Client: The target is the Ricin B lectin domain-containing protein from Selaginella moellendorffii.

Target sequence: MDFSLAVRDDGVVLVPSNHHDDSQQWYKDMSWSTRVRDEKGFPAFALVNKATRKALKHATEELQQVLLVDYNPRVVDESVLWTVSEDMGSGFRTIRMASNIKLNLDAFRGDKRSGGVKDGTPAVLYRWKKQENQLWKIIPL

Starting binder: GPENPVEYYDENGNVKLEYDLDDPEQRAQLLQDHPEMEEILRRAEREAARTGRPRRLRVPLPNEVRLVPDPRRQ

Folding the sequences together gives this model.
Amino acid sequence: MDFSLAVRDDGVVLVPSNHHDDSQQWYKDMSWSTRVRDEKGFPAFALVNKATRKALKHATEELQQVLLVDYNPRVVDESVLWTVSEDMGSGFRTIRMASNIKLNLDAFRGDKRSGGVKDGTPAVLYRWKKQENQLWKIIPL
Amino acid sequence: GPENPVEYYDENGNVKLEYDLDDPEQRAQLLQDHPEMEEILRRAEREAARTGRPRRLRVPLPNEVRLVPDPRRQ
Repeated sequence: MDFSLAVRDDGVVLVPSNHHDDSQQWYKDMSWSTRVRDEKGFPAFALVNKATRKALKHATEELQQVLLVDYNPRVVDESVLWTVSEDMGSGFRTIRMASNIKLNLDAFRGDKRSGGVKDGTPAVLYRWKKQENQLWKIIPL
Repeated sequence: GPENPVEYYDENGNVKLEYDLDDPEQRAQLLQDHPEMEEILRRAEREAARTGRPRRLRVPLPNEVRLVPDPRRQ
């Protein structure tokens, strides 16, 4: 069973994949990619939820659930900008804060030792732990 | 700077990117900016190999994505 990042009840969580569900579909907005790059030179993008039109926003501390904010593409602040790492195997990459690539999108306790991703697993911000729950494939619709 | 992939708009407003098969920098730049296109490129490249390998390939650029964590270790 595949899980996808989604918005449910105003929270960012993992849910069973369903390609008819707009709450688990995102616009990848590259409009700032030439002006904002991370410290390794990778281009920044925003992730805007298709159902809510809110952008994925950095949490303020590690292990806090990532946030959602109203998105204005004409005035994008740093807190909604992300980059991806290079491919770390089979197309899976980290998704990290553009402003601090040490902090990553993390499916909380979604690693195998912690029981795996489940319906409702929260998405949090966390340091790189070299674990599969911090590796993501970005899949076109 | 290095040559970037070229954007095309079809009659329905859909965006496609065109890249040069003989320029690996264009392919690398495309995948760095749009990692979600890797399977699309590989499919197009396999088809080009079967049909006489044109110099440039034009591939769709979807702007809507899903984000899926690594299932191999779950």

Consultant: Every structure and binding outcome here is a computational prediction, not an assay result.

Client: For the first trial, true or false: D33Y/P69L would boost predicted affinity.

Consultant: True, predicted affinity rises, and this becomes the baseline. The binder's Asp33 makes a backbone hydrogen bond to target Lys28; Tyr33 instead lies against target Phe42 and Pro43. Binder Leu69 keeps proline's contacts with target Leu14 and Trp136, adds Ala107, Val117 and Asn133, and bonds to Phe3's backbone, probably using the NH that proline lacks. Either mutation could be responsible.

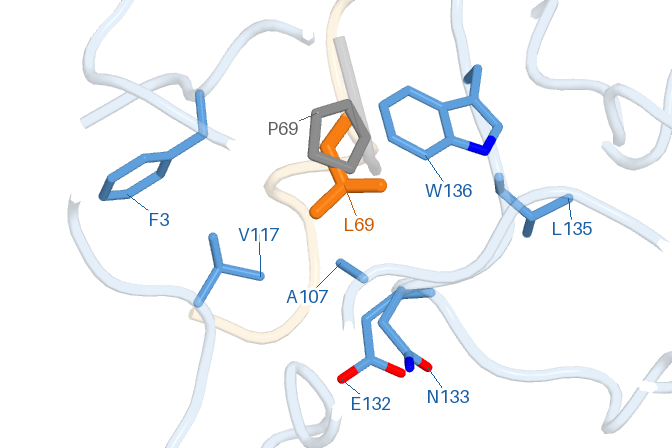
P69L near target Phe3, Val117 and Trp136, with the old side chain gray, the new orange and target residues blue. These views use one predicted model apiece and draw its polar contacts as dashes; the description keeps to bonds found in a majority of the models.

Client: Explain what E36K/E39K does to modelled binding.

Consultant: It impairs modelled binding severely. In the binder's second helix, Glu36 forms a salt bridge with target Lys28 and touches Ile138 and Pro140, while Glu39 also meets Pro140. Neither lysine holds a steady contact, and the pose shifts. Positive charge beside Lys28 is plausibly unwelcome.

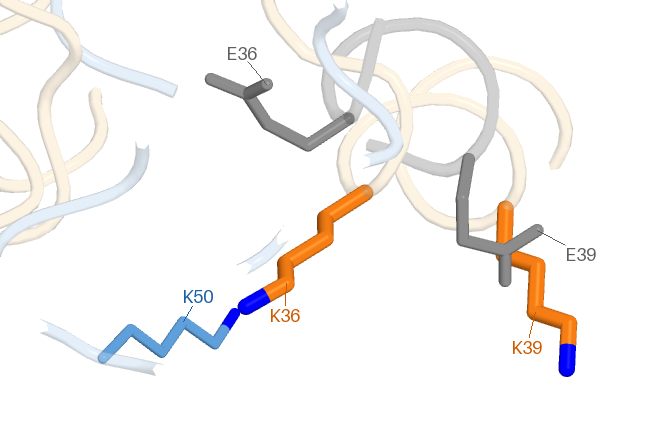
E36K/E39K with target Lys50, baseline overlaid on the variant.

Client: True or false: L31S/D70E strengthens predicted binding.

Consultant: False; predicted binding weakens. Binder Ser31 still hydrogen-bonds to target Arg93, as Leu31's backbone does, and Glu70 keeps aspartate's contacts with target Phe92, Glu132 and Leu135. That explains little, though binder Gln32 loses its own bond to Arg93.

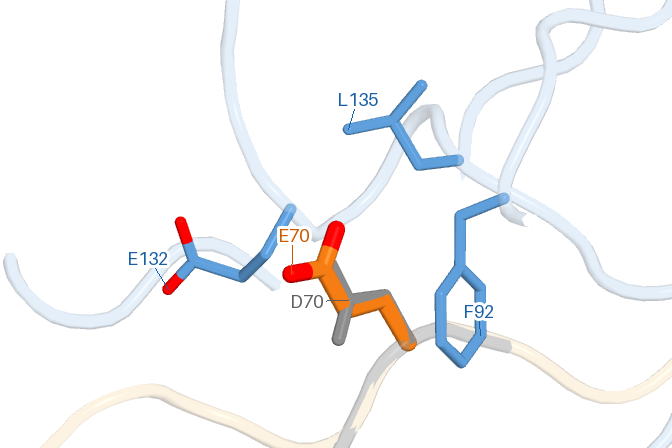
D70E beside target Phe92, Glu132 and Leu135.

Client: After P35V, how well should the binder bind?

Consultant: Less well, by prediction. Pro35, in the binder's second helix, nestles against target Val84, Arg93 and Ile138; valine meets only target Ser31. The first helix also loses its backbone bonds to target Arg93, so proline's rigid ring may help position both helices.

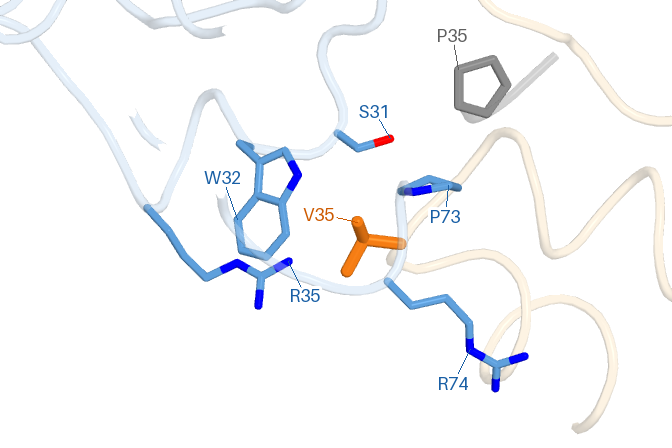
P35V near target Ser31, Trp32 and Arg35, baseline overlaid on the variant.

Client: True or false: E36I would raise computed affinity.

Consultant: False; computed affinity drops sharply. Binder Ile36 cannot replace glutamate's salt bridge to target Lys28, finds no lasting contact, and the pose moves. Removing the acid appears costly even without reversing the charge.

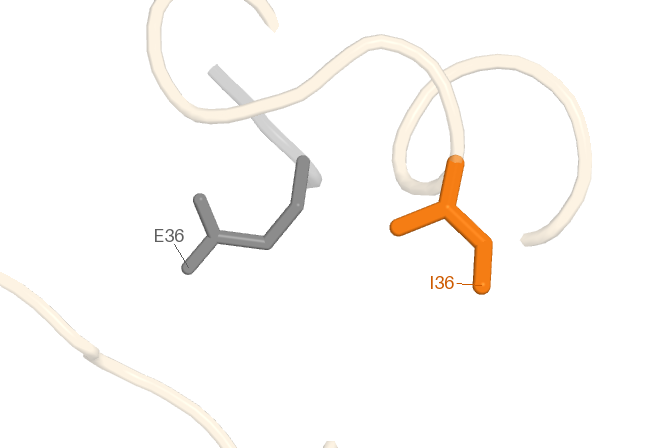
E36I, baseline overlaid on the variant, with no target residue close enough to draw.

Client: Explain the predicted effect of I40M/L67E.

Consultant: It greatly impairs predicted binding, leaving no reliable pose. In the baseline, binder Ile40 touches target Pro140, and Leu67, on the binder's fourth strand, sits among target Leu5, Trp26, Leu47, Ile95 and Ile138. Burying a charge in that hydrophobic pocket is the likelier problem, though the mutations aren't separated.

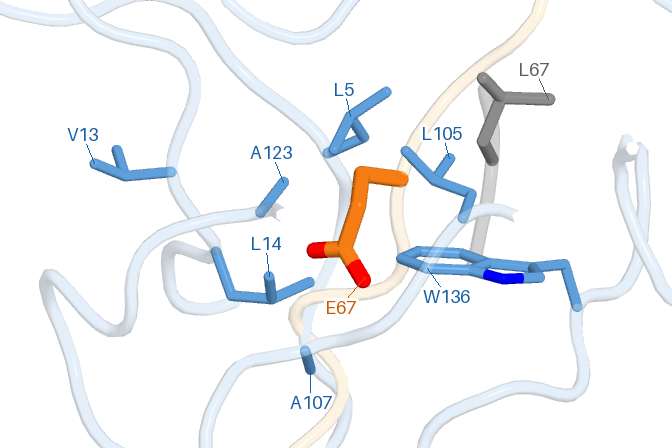
L67E overlaid on the baseline pose, near target Leu5, Leu14 and Trp136.

Client: True or false: I40K/L61G improves modelled binding.

Consultant: False; modelled binding gets much weaker. Binder Lys40 loses isoleucine's contact with target Pro140, and Gly61 loses leucine's faint touch on target Met30. Lost hydrophobic packing or a floppier loop could each contribute.

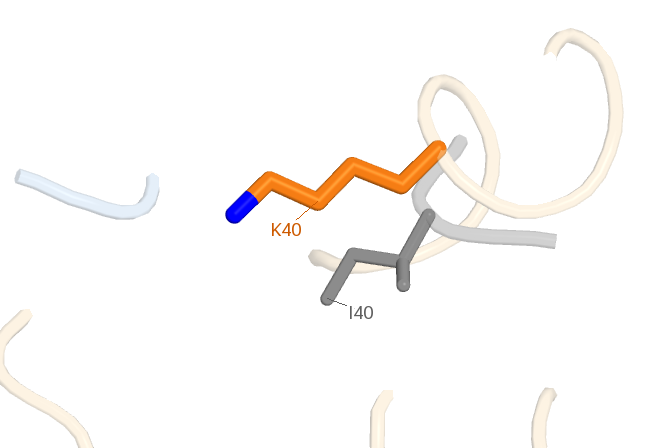
I40K, baseline overlaid on the variant, with no target residue within drawing range.

Client: After Q32E/E64P, what binding is expected?

Consultant: Weaker binding is expected. Binder Glu32 gives up glutamine's contacts with target Phe42 and Arg93, merely grazing target Pro73 as the pose shifts. Binder Pro64 retains contacts with target Tyr27 and Leu141 but forfeits glutamate's salt bridge to Lys50. Either loss may matter.

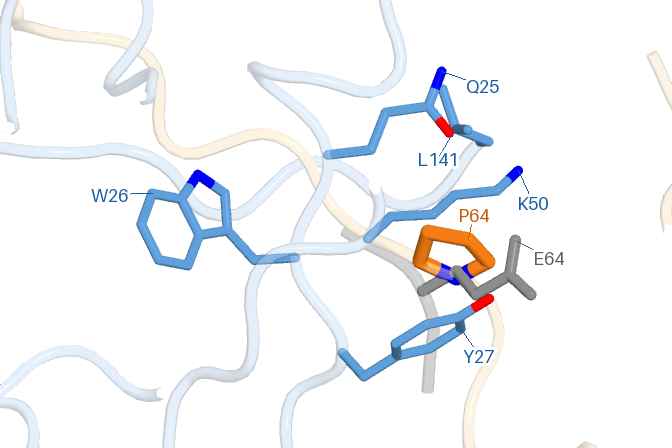
E64P beside target Tyr27, Lys50 and Leu141.

Client: True or false: E36Q/L67V would boost predicted affinity.

Consultant: False; predicted affinity falls. Binder Gln36 loses the salt bridge to target Lys28 and has no steady partner. Binder Val67 keeps the backbone bond to target Leu5 and gains Trp136, but misses Trp26, Ile95 and Ile138, suggesting it underfills the pocket.

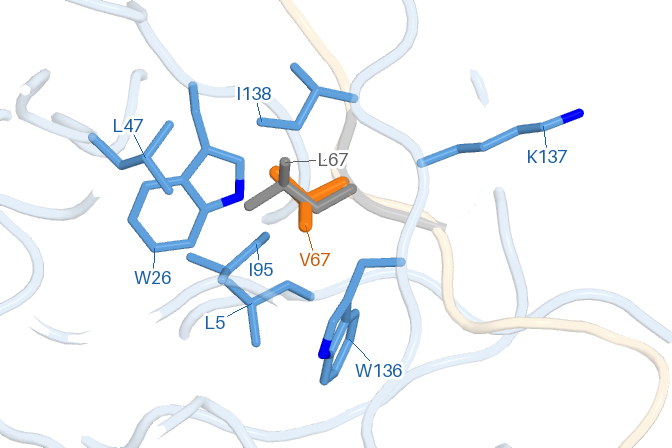
L67V among target Leu5, Trp26, Leu47 and Ile95.

Client: Explain what E36Q alone does to computed binding.

Consultant: It impairs computed binding. Binder Gln36 bonds to target Leu141's backbone instead of pairing with Lys28. Glutamine is about glutamate's size, so charge seems important. This mutation suffices for a loss, leaving valine's share in the previous trial uncertain.

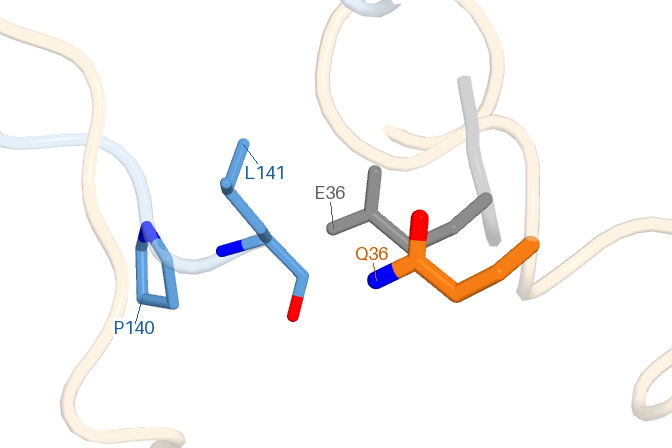
E36Q near target Pro140 and Leu141, baseline overlaid on the variant.

Client: True or false: L67E/Q74E strengthens predicted binding.

Consultant: False; predicted binding is far weaker, with no trustworthy pose. The binder's terminal Gln74 only brushes target Met1, Phe3 and Val117 in the baseline, so suspicion again falls on replacing buried Leu67 with an acid.

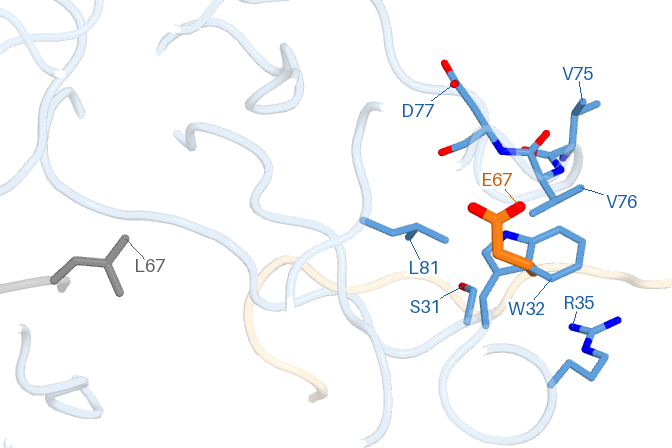
L67E overlaid on the baseline pose, with target Ser31, Trp32 and Val75 drawn.

Client: After Y33D/V65F, how well should it bind?

Consultant: Less well, the prediction says. Binder Asp33 gains a salt bridge to target Arg37 but loses tyrosine's contact with Phe42. Binder Phe65 keeps valine's backbone bond to target Trp26, yet stops packing against it and reaches Lys28 and Pro140. The larger ring may fit poorly, but neither mutation is isolated.

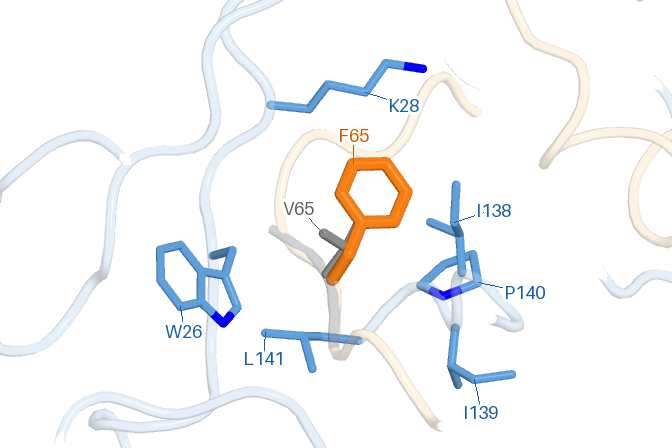
V65F near target Trp26, Lys28 and Pro140.

Client: True or false: E36M would increase modelled affinity.

Consultant: False; modelled affinity declines. Binder Met36 is long and flexible but uncharged, and keeps none of glutamate's contacts with target Lys28, Ile138 or Pro140. Again the missing salt bridge is the likely cause.

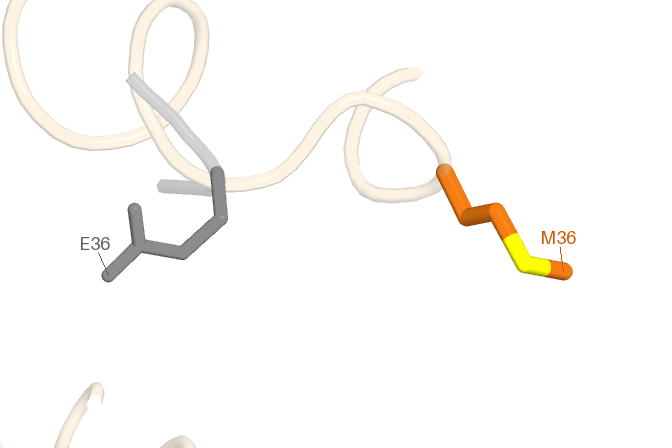
E36M, baseline overlaid on the variant, with no target residue near enough to show.

Client: Explain the predicted effect of N63L/D70N.

Consultant: It enhances predicted binding and becomes the baseline. Binder Leu63 preserves asparagine's backbone bond to target Lys28, and Asn70 preserves aspartate's contacts with target Phe92, Glu132 and Leu135. Those unchanged contacts don't explain the gain, though removing a negative charge beside Glu132 might help.

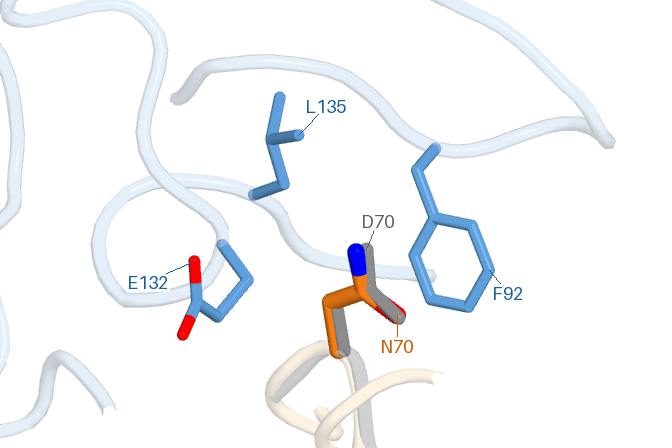
D70N beside target Phe92, Glu132 and Leu135.

Client: True or false: P62T improves computed binding.

Consultant: True, computed binding improves, making this the baseline. On the binder's fourth strand, Thr62 keeps proline's packing against target Tyr27 and Asp29 and adds a hydrogen bond to Asp29. Binder Leu61 gains a backbone bond to target Met30, which Leu63 now touches. Threonine suits strands and probably extends the pairing.

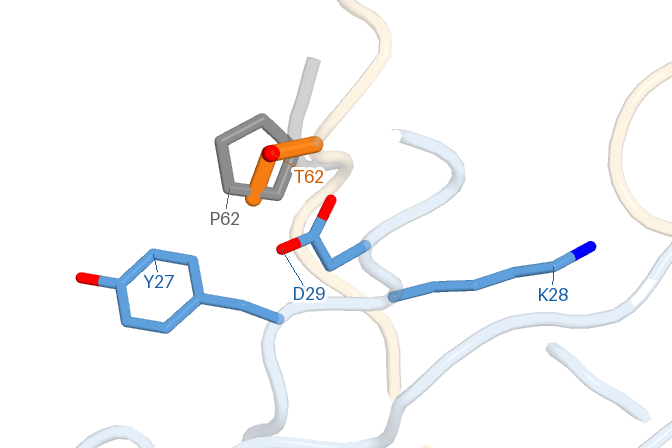
P62T beside target Tyr27, Lys28 and Asp29.

Client: After E36W/L67N, what binding is expected?

Consultant: Far weaker binding is expected, in a different pose. Binder Trp36 rests on target Leu141 instead of pairing with Lys28, while Asn67 leaves the hydrophobic pocket and bonds to target Met1's backbone. Two apparent anchors go at once.

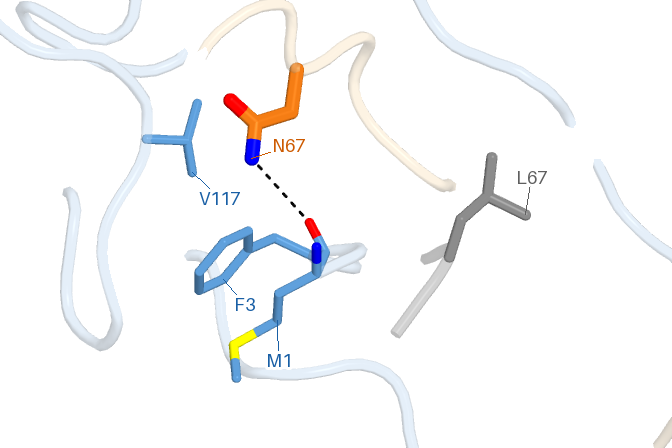
L67N near target Met1, Phe3 and Val117, baseline overlaid on the variant.

Client: True or false: L17I would boost predicted affinity.

Consultant: False; predicted affinity falls steeply. Leu17, on the binder's second strand, touches target Thr34; isoleucine has no stable contact, and binder Tyr8 loses target Met30. These small contacts hardly explain so large a drop; isoleucine's branching may disturb the binder's own packing.

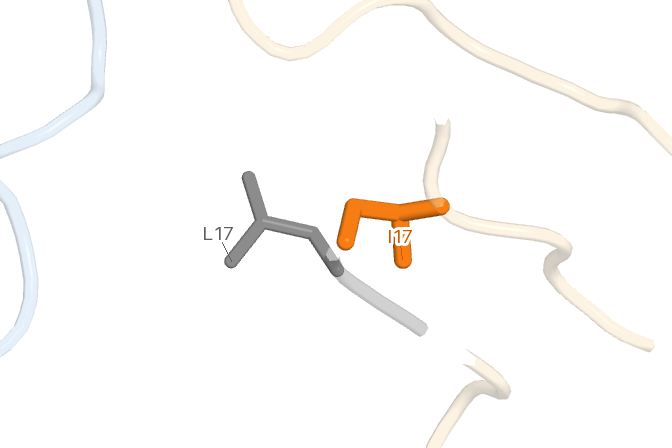
L17I, baseline overlaid on the variant, with no target residue close enough to appear.

Client: Which design comes out best overall?

Consultant: The one carrying D33Y/P62T/N63L/P69L/D70N. It is predicted to bind far better than the start, with a confidently modelled interface.

Its sequence is: GPENPVEYYDENGNVKLEYDLDDPEQRAQLLQYHPEMEEILRRAEREAARTGRPRRLRVPLTLEVRLVLNPRRQ

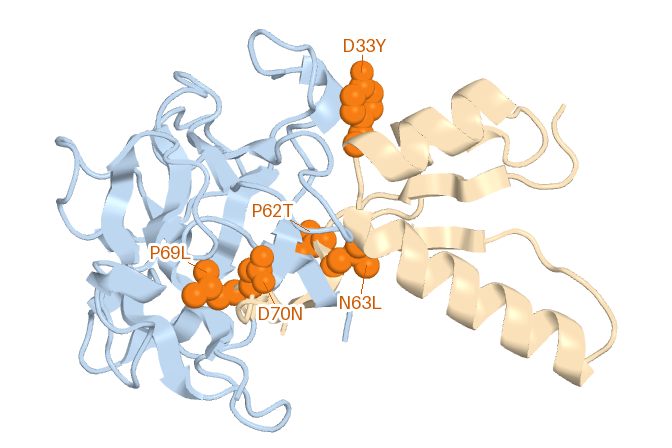
The final complex, target pale blue and binder pale orange, with side chains that differ from the start as orange spheres.

Client: What does this target want from a binder?

Consultant: The predictions favor an extended stretch, binder residues 61 to 70, making backbone hydrogen bonds along the target. Within it, they favor threonine at 62 beside target Asp29 and leucine at 67 in the pocket around target Leu5 and Trp26. Binder Glu64, paired with target Lys50, compact Val65 and hydrophobic Leu69 also look useful, as do Tyr33, Leu63 and Asn70, though none is tested alone.

Elsewhere on the binder, they favor Pro35, Leu17 and especially Glu36 opposite target Lys28, since every replacement there weakens predicted binding. Avoid neutral or positive residues at 36, charged or polar ones at 67, and assuming that a swap as mild as leucine to isoleucine is harmless.